# Shaping an antibody against COX assembly mitochondrial protein

The target is COX assembly mitochondrial protein, and the binder is an antibody Fv, made of paired heavy-chain and light-chain variable domains. Every structure here is a computed model, and every effect on binding is an estimate that no experiment has checked.

Target sequence: MESVCSTAEEPKLRHVEKDILIPKIMKDKAKELCSEQVKDFTKCCKDTGFLMVIKCQKENKLLKECLTGYYSDPAFYEECKAEYLKTREEHRAAQGVPHQEHSTSS

Starting design: VH: QVQLQESGPGLVKPSQTLSLTCTVSGYLSIDNKAWNWIRQHPGKGLEWIGYIVSEESIVYNPSLKSRVTISRDTSKNQFSLKLSSVTAADTAVYYCARLPPSGAYWGQGTLVTVSS VL: DVVMTQSPLSLPVTLGQPASISCRSSQSLLSKNGVNLLEWFQQRPGQSPRLLIYGASTRASGVPDRFSGSGSGTDFTLKISRVEAEDVGVYYCYQGFQLTRTFGQGTKLEIK

Predicted complex (target, then binder):
């Protein structure tokens, strides 16, 4: 299926971008957004030490739910993809490489 | 401390274009975040209109797609809704919002009445 | 599009009694990661909607523990263990599983 430039065209992504680079951004941002859950789990682990696997299950569950909520949200993926593409275009502009994505407008 | 505020005309004539703006405060930038429009007809439920992340990432409710445009102005921390060819059926309270999981912030809503 | 169907649409309840609201989706909301992308919102009269439950079962900050959510896949339930006067309003389920978001029709909770 090749409907080139007939609709609002999504930029094509290489496999490394889809499978590695954008997911890395998602991981980093989700950790930041779940910072309260990270803090709560970390405190529990520090307070309980060796027994944290047993005693911090609630905090771990809440952290996992927060992180996986972001990982599972397609709108969050679009946010991280948009951030990645903006960074890529800024890098290409700084090096003088023509912008492949803006060719769709003209 | 994130706040969203809808603004625009409260009265629009049939066949004209409804135009609303949401101003976001409490963020450094609205760039690369999903920002939503939702409406609620009198005595009815919530209807999602669409969201914008960037000019290359916009999603519309399929039932409104032919008449709706969502845009943004990142320099003003604003995003906007235009709904063309309005009828009385478009009378509703219009909300701008950031939806879960990334947040749960709603504007206060603005009533737009479509009437001659 | 995912169709979200709530029942009942009108729910009169005696103060202090439990309430239960059902939401059924036309397709599974369970992600590959084991999270249900299902939220519950409350809209009190004259107010903007407020998040109650996310991920089908996790209470949002500041939500009383008399509210609970359960379910997975296509069948979800919001329960209020003891209804209070401040709980009057309309309750919506919401899915973020697809890019095209949808809400249920709403359940109007009233005190008998």
């Amino acid at each position: 299926m090749e409907s080139v430039c007939s609709t609002a065209e999504e930029p094509k992504l290489r496999h490394v971008e889809k499978d590695i680079l954008i997911p890395k951004i998602m991981k980093d941002k989700a950790k930041e957004l779940c910072s309260e859950q990270v803090k709560d789990f970390t405190k529990c682990c520090k307070d309980t030490g060796f027994l944290m696997v047993i005693k911090c299950q609630k905090e771990n569950k809440l952290l996992k739910e927060c992180l996986t909520g972001y990982y599972s949200d397609p709108a969050f993926y679009e946010e991280c993809k948009a951030e990645y593409l903006k960074t890529r275009e800024e890098h290409r502009a700084a090096q003088g490489v023509p912008h492949q994505e803006h060719s769709t407008s003209s | 401390q994130v706040q969203l505020q809808e603004s625009g005309p409260g009265l629009v004539k049939p066949s004209q274009t409804l135009s609303l703006t949401c101003t976001v405060s409490g963020y450094l930038s609205i760039d690369n975040k999903a920002w939503n429009w939702i409406r609620q007809h009198p005595g009815k439920g919530l209807e999602w209109i669409g969201y914008i992340v960037s000019e290359e990432s916009i999603v519309y409710n399929p039932s409104l797609k032919s008449r709706v445009t969502i845009s943004r102005d990142t320099s003003k921390n604003q995003f906007s809704l235009k709904l063309s060819s309005v009828t009385a059926a478009d009378t509703a309270v219009y909300y701008c919002a950031r939806l879960p999981p990334s947040g749960a912030y709603w504007g206060q809503g603005t009533l737009v009445t479509v009437s001659s | 599009d995912v169709v979200m169907t709530q029942s009942p649409l009108s729910l009169p309840v005696t103060l202090g009694q439990p309430a239960s609201i059902s939401c059924r989706s036309s397709q599974s909301l369970l992600s590959k990661n084991g999270v249900n992308l299902l939220e519950w919102f409350q809209q009190r009269p004259g107010q903007s909607p407020r998040l109650l439950i996310y991920g089908a079962s996790t209470r949002a900050s500041g939500v009383p523990d008399r509210f609970s959510g359960s379910g997975s896949g296509t069948d979800f339930t919001l329960k209020i263990s003891r209804v209070e006067a401040e709980d009057v309003g309309v309750y919506y389920c919401y899915q973020g599983f697809q890019l095209t978001r949808t809400f249920g029709q709403g359940t109007k909770l009233e005190i008998k």

Residues are numbered sequentially along each chain, not by an antibody convention. The site is mostly helical and rich in acids, including target E65, D73, E78, E79 and E83. Among them lie small residues such as G69, S72, A75 and A82, along with the aromatic Y70. Each variant is built on the best design so far, the current lead, and compared with it.

## 1. Heavy-chain A34H + light-chain L37Y

With A34H + L37Y, the predicted interaction suffers badly. In the starting design, heavy-chain A34 rests against target E79 and hydrogen-bonds to it through the backbone, while light-chain L37 lies against target S72. The variant has no reliable modelled pose. Both new side chains are bulkier, so crowding is plausible, but neither edit can be blamed alone. Both are dropped.

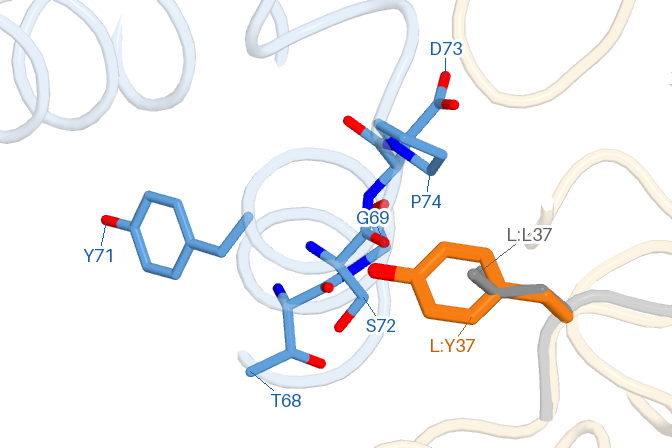
Light-chain L37Y is overlaid on the earlier pose near target T68, G69 and S72, with the old side chain gray, the new one orange and target residues blue. Throughout, dashed lines are the polar contacts of just the one model drawn; some don't hold up in repeat predictions, and the text doesn't count them.

## 2. Light-chain N33R + G96V

N33R + G96V is a predicted step back from the current lead. Light-chain N33, in CDR-L1, touches target T68 and hydrogen-bonds to S72, and arginine trades those contacts for one with target Y71. Light-chain position 96 only grazes target D73 and P74 either way. Light-chain T58 also loses its hydrogen bond to target E65. The lost polar contacts may explain the decline, and the pair is discarded.

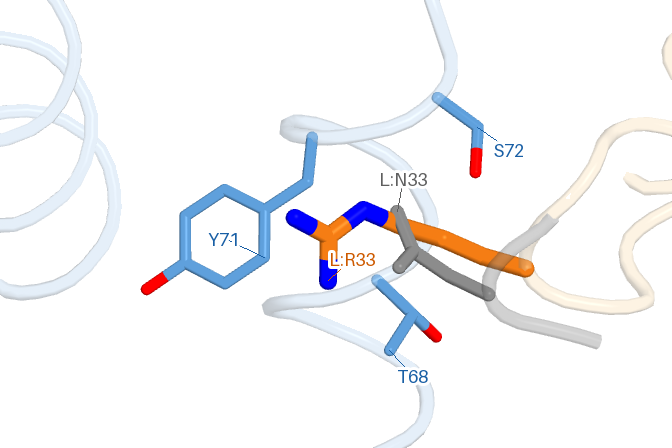
Light-chain N33R is shown with target T68, Y71 and S72.

## 3. Heavy-chain K33H

In the K33H variant, predicted binding is much weaker than in the current lead. Heavy-chain K33, in CDR-H1, sits near target K29, putting two positive charges together. Histidine should largely remove that repulsion, yet the antibody can no longer be placed with confidence. The contacts do not explain why, and lysine stays.

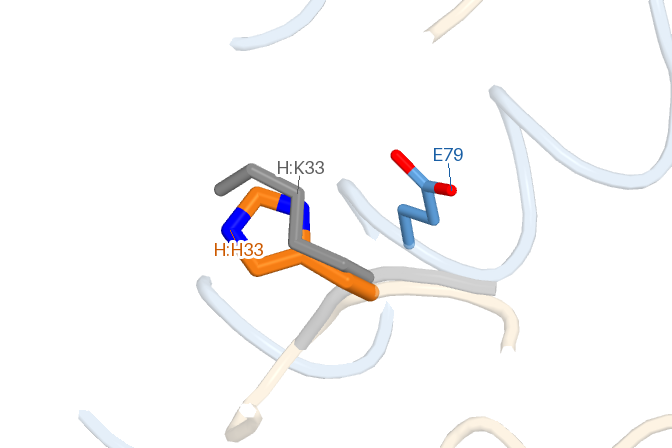
Heavy-chain K33H appears beside target E79.

## 4. Heavy-chain V53P

V53P is predicted to lower affinity sharply. Heavy-chain V53, in CDR-H2, nestles against target E78 and E79, and with proline no dependable complex emerges. Proline restricts the backbone and removes its amide hydrogen, so it may distort the loop that presents this contact. Valine is kept.

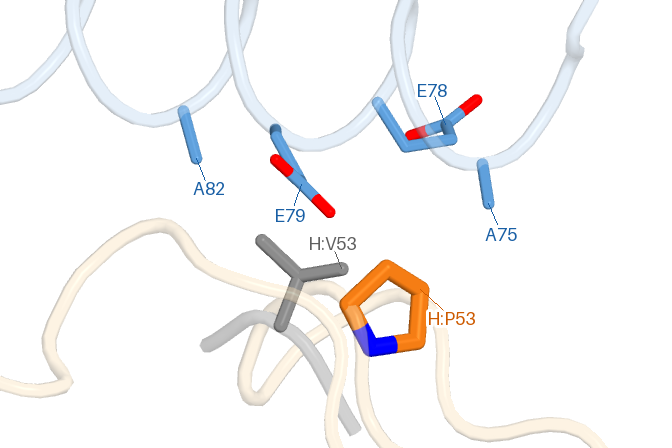
Heavy-chain V53P is drawn with target A75, E78, E79 and A82.

## 5. Heavy-chain K33L

The modelled interaction benefits from K33L. The close approach of like charges with target K29 disappears, and leucine merely brushes target E79. Relief of repulsion may contribute, but histidine should have offered that too, so the shape or nonpolar character of leucine probably matters as well. This variant becomes the current lead.

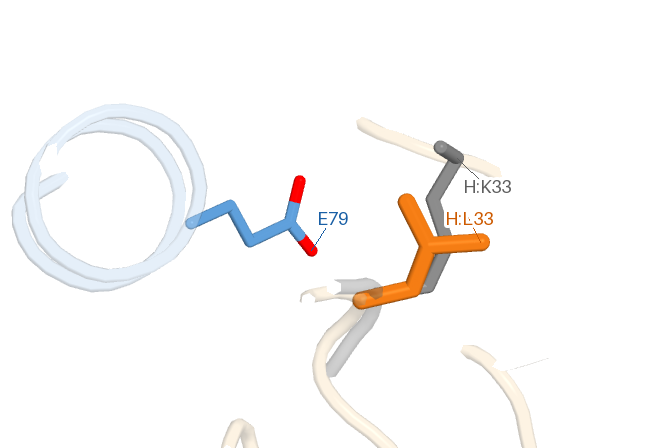
Heavy-chain K33L is shown next to target E79.

## 6. Heavy-chain S57N

S57N is a computed regression from the current lead. Heavy-chain S57, in CDR-H2, hydrogen-bonds to target E78. Asparagine keeps that bond and also presses against the glutamate, but heavy-chain V53 loses its own contact with it. The larger side chain seems to gain at a neighbor's expense, so the lead is unchanged.

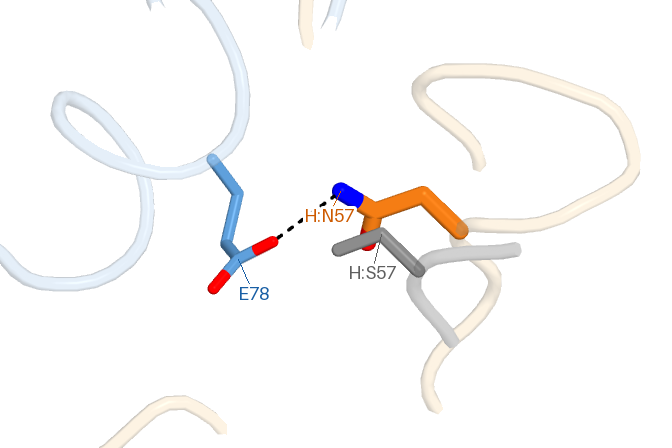
Heavy-chain S57N is pictured with target E78.

## 7. Heavy-chain N32V

With N32V, the hold on the target is expected to be far weaker. Heavy-chain N32, in CDR-H1, lies against target A82 and E83, whereas the variant yields no trustworthy pose. Valine branches close to the backbone and lacks asparagine's polar amide, which might unsettle the loop in this particular design, but there are no new contacts to confirm that. The edit is set aside.

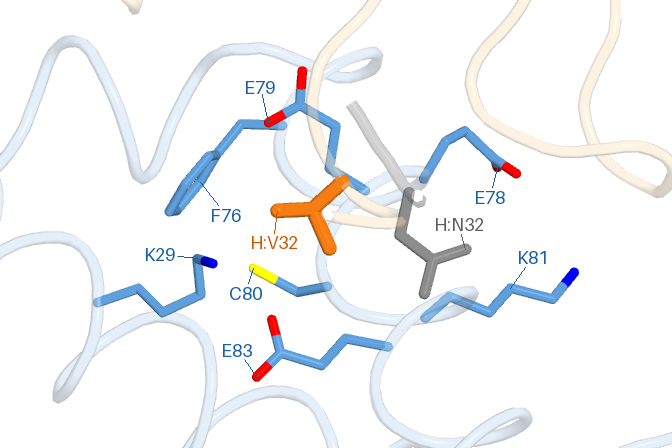
Heavy-chain N32V is laid onto the earlier pose, near target K29, E79 and E83.

## 8. Heavy-chain S57G

S57G comes out as affinity-lowering in the prediction. Glycine has no hydroxyl to offer target E78, and the position loses any steady contact with the target. Together with the asparagine result, this suggests a spot suited to a hydrogen-bond donor that is also small. Serine remains.

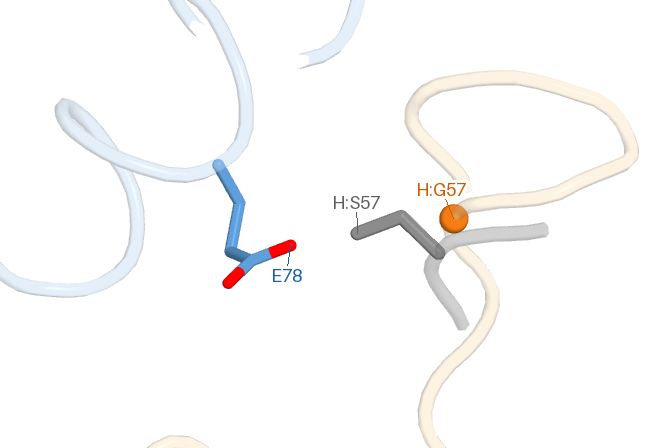
Heavy-chain S57G appears with target E78.

## 9. Light-chain L99S

The predicted interaction improves with L99S. Light-chain L99, in CDR-L3, leans on target P74, which serine scarcely reaches. Elsewhere, light-chain V35 gains contact with target E65, heavy-chain N32 loses its packing against target E83, and light-chain N33 loses its hydrogen bond to target S72.

These changes do not add up to an obvious gain, though a smaller, polar side chain may let the antibody settle differently. L99S joins heavy-chain K33L in the current lead.

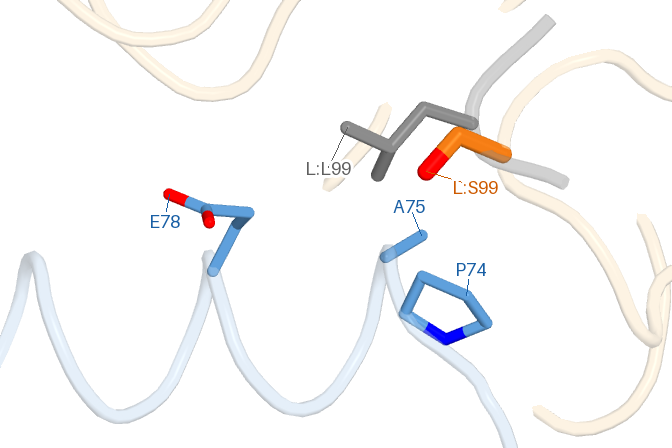
Light-chain L99S is shown with target P74, A75 and E78.

## 10. Heavy-chain N32V + light-chain L37N

N32V + L37N brings essentially no predicted change. In the current lead, heavy-chain N32 touches target A82 and hydrogen-bonds to E83, while valine sits against both without the bond. Light-chain L37 rests on target S72, whereas asparagine only skims target T68, G69 and S72. Light-chain F97 picks up contact with that serine, perhaps compensating.

Heavy-chain N32V fared very poorly in variant 7, so its effect appears to depend on context. Light-chain L99S and L37N are both new since then, and either could matter. The pair is not carried forward.

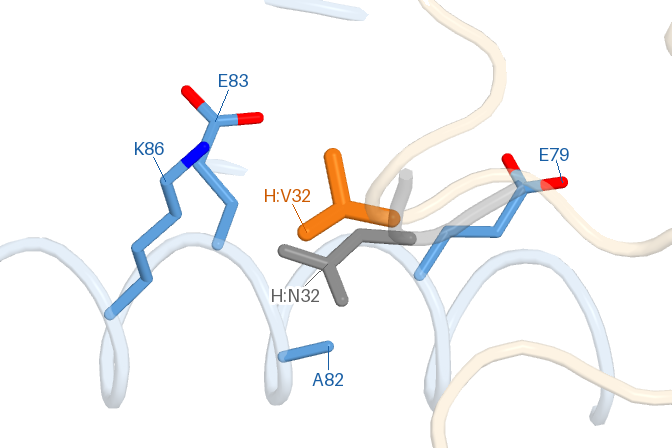
Heavy-chain N32V is drawn among target E79, A82, E83 and K86.

## 11. Heavy-chain L33E

In the L33E variant, modelled binding is far weaker than in the current lead. Leucine makes only glancing contact with target E79, and glutamate leaves the antibody without a convincing pose. An acid might look like a good partner for target K29, but it would also sit near E79 on a broadly acidic surface, where repulsion plausibly dominates. Leucine is retained.

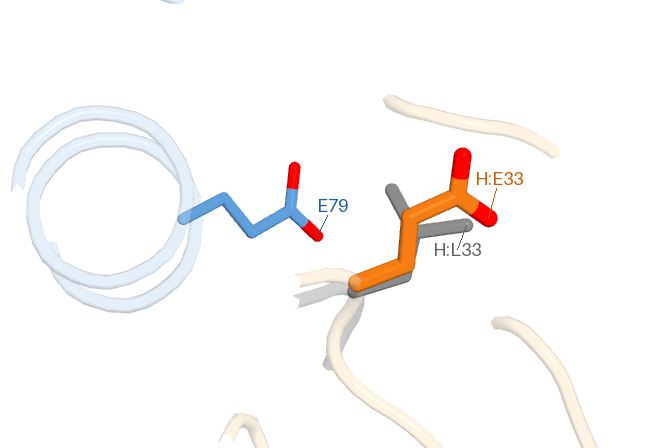
Heavy-chain L33E is shown beside target E79.

## 12. Light-chain R101E

R101E is a large predicted setback. Light-chain R101, in CDR-L3, forms a salt bridge with target D73, a loop residue amid the helical site. Reversing the charge would turn that attraction into repulsion, which likely explains why no reliable complex is found. The lead keeps arginine.

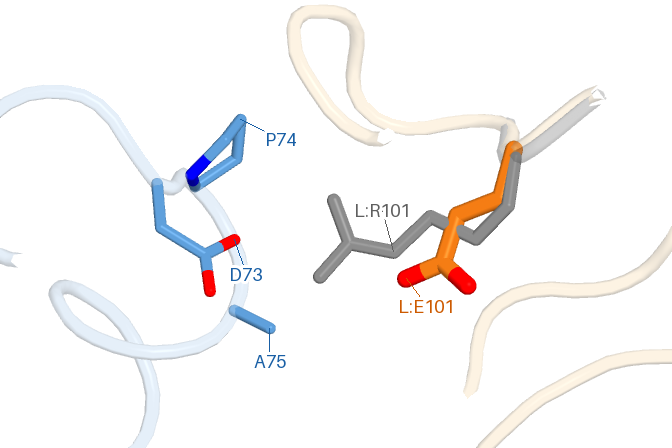
Light-chain R101E is superimposed on the earlier pose with target D73, P74 and A75.

## 13. Heavy-chain A34D

A34D is computed to be strongly affinity-lowering. Alanine at this CDR-H1 position fits closely enough for a backbone hydrogen bond to target E79, while the aspartate variant has no well-defined placement. Extra bulk and a negative charge beside that glutamate probably both hurt. This fits the crowding suspected in variant 1, and alanine stays.

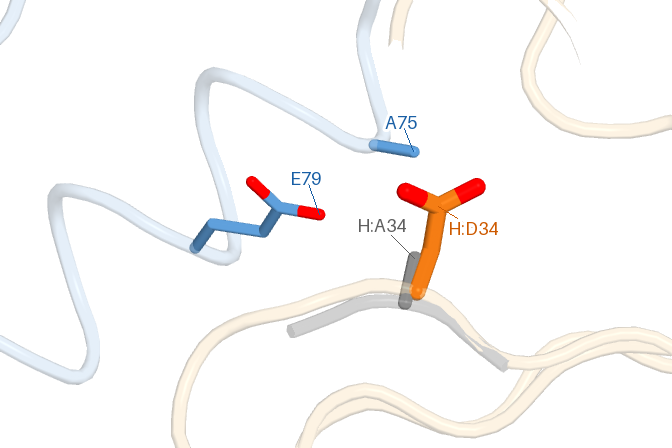
Heavy-chain A34D is overlaid on the earlier pose beside target A75 and E79.

## 14. Heavy-chain V53Y

The modelled interaction suffers greatly with V53Y. Valine's compact side chain fits against target E78 and E79, but tyrosine gives no credible pose, perhaps because its ring has too little room. As with proline, departing from valine's shape appears costly, and the edit is dropped.

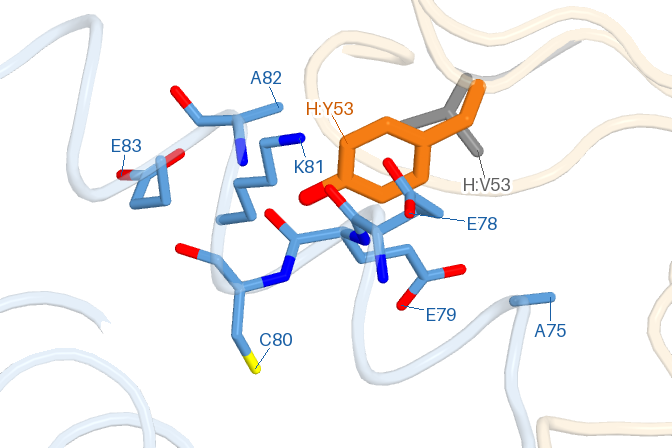
Heavy-chain V53Y is placed on the earlier pose among target A75, E78, E79 and A82.

## 15. Heavy-chain L33K

L33K, which restores the starting residue, is predicted to be about level with the current lead. Both side chains just graze target E79, and this time lysine shows no close approach to target K29. Light-chain L99S has arrived since variant 5 and may have shifted the fit enough to erase leucine's advantage. With no gain from reverting, leucine stays.

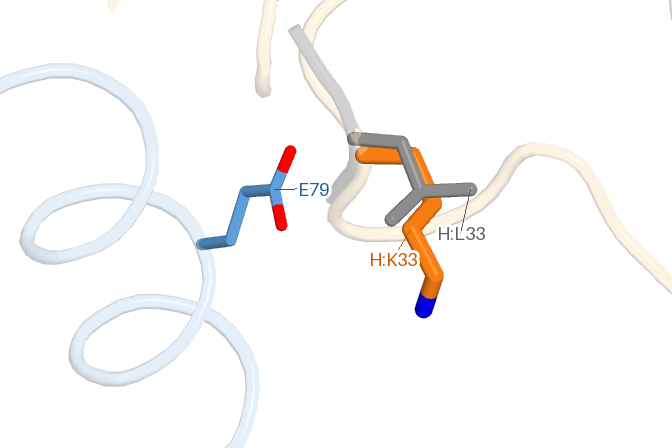
Heavy-chain L33K appears next to target E79.

## 16. Heavy-chain P100L + light-chain Q98T

With P100L + Q98T, predicted binding is stronger than in the current lead. Heavy-chain P100, in CDR-H3, hardly reaches target D73, while leucine settles against target Y70. Heavy-chain S102 gains both a hydrogen bond and close contact with that tyrosine, and light-chain L37 now meets target G69. Light-chain position 98 only brushes target P74 before and after.

A nonpolar side chain against an aromatic ring is a plausible source of the gain, but neither edit is tested alone. Both enter the current lead.

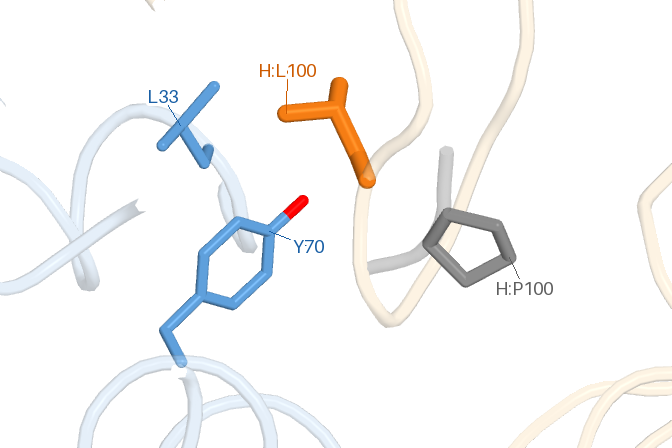
Heavy-chain P100L is shown with target L33 and Y70.

## 17. Light-chain L37S

L37S is expected to roughly preserve affinity. Leucine at this CDR-L1 position lies against target G69 and S72, whereas serine keeps only a faint contact with S72. That packing seems to contribute little, in keeping with the asparagine tolerated in variant 10. The lead is unchanged.

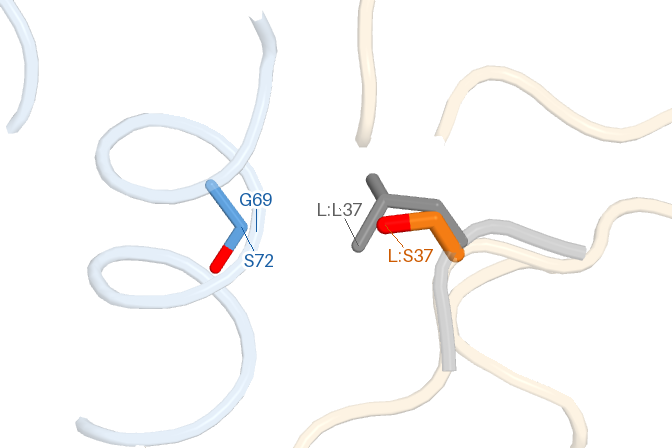
Light-chain L37S is drawn with target G69 and S72.

## The final design and what the target wants

The best design overall carries heavy-chain K33L + P100L and light-chain Q98T + L99S. It is predicted to bind far better than the starting design, and its interface is modelled with confidence.

Final design: VH: QVQLQESGPGLVKPSQTLSLTCTVSGYLSIDNLAWNWIRQHPGKGLEWIGYIVSEESIVYNPSLKSRVTISRDTSKNQFSLKLSSVTAADTAVYYCARLLPSGAYWGQGTLVTVSS VL: DVVMTQSPLSLPVTLGQPASISCRSSQSLLSKNGVNLLEWFQQRPGQSPRLLIYGASTRASGVPDRFSGSGSGTDFTLKISRVEAEDVGVYYCYQGFTSTRTFGQGTKLEIK

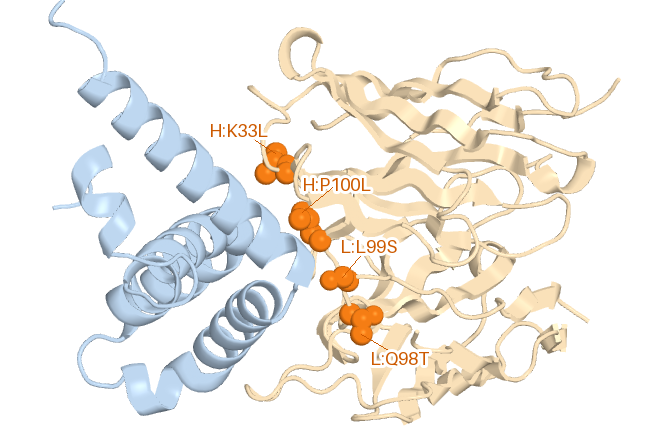
The whole final complex is shown with the target pale blue, the binder pale orange and the side chains that differ from the start as orange spheres.

The predictions favor a binder that complements the target's charges. Light-chain R101 pairs with target D73, and reversing its charge is very costly. Heavy-chain R98 and D31 form salt bridges with target E79 and K86 respectively, though neither is tested by an edit.

Along target E78 and E79, the models prefer compact side chains: alanine at heavy-chain 34, valine at heavy-chain 53 and a small hydrogen-bond donor, serine, at heavy-chain 57. Around target Y70, the favored design gathers heavy-chain L100, P101 and S102, combining nonpolar contact with a hydrogen bond. Light-chain 99 does better with serine than leucine, and light-chain 37 tolerates smaller polar residues.

Heavy-chain 32 and 33 depend on context, with asparagine and leucine respectively the most dependable choices tried. Above all, the predictions argue against placing acids beside target D73 or E79, and against proline or a bulky ring where heavy-chain V53 meets the helix.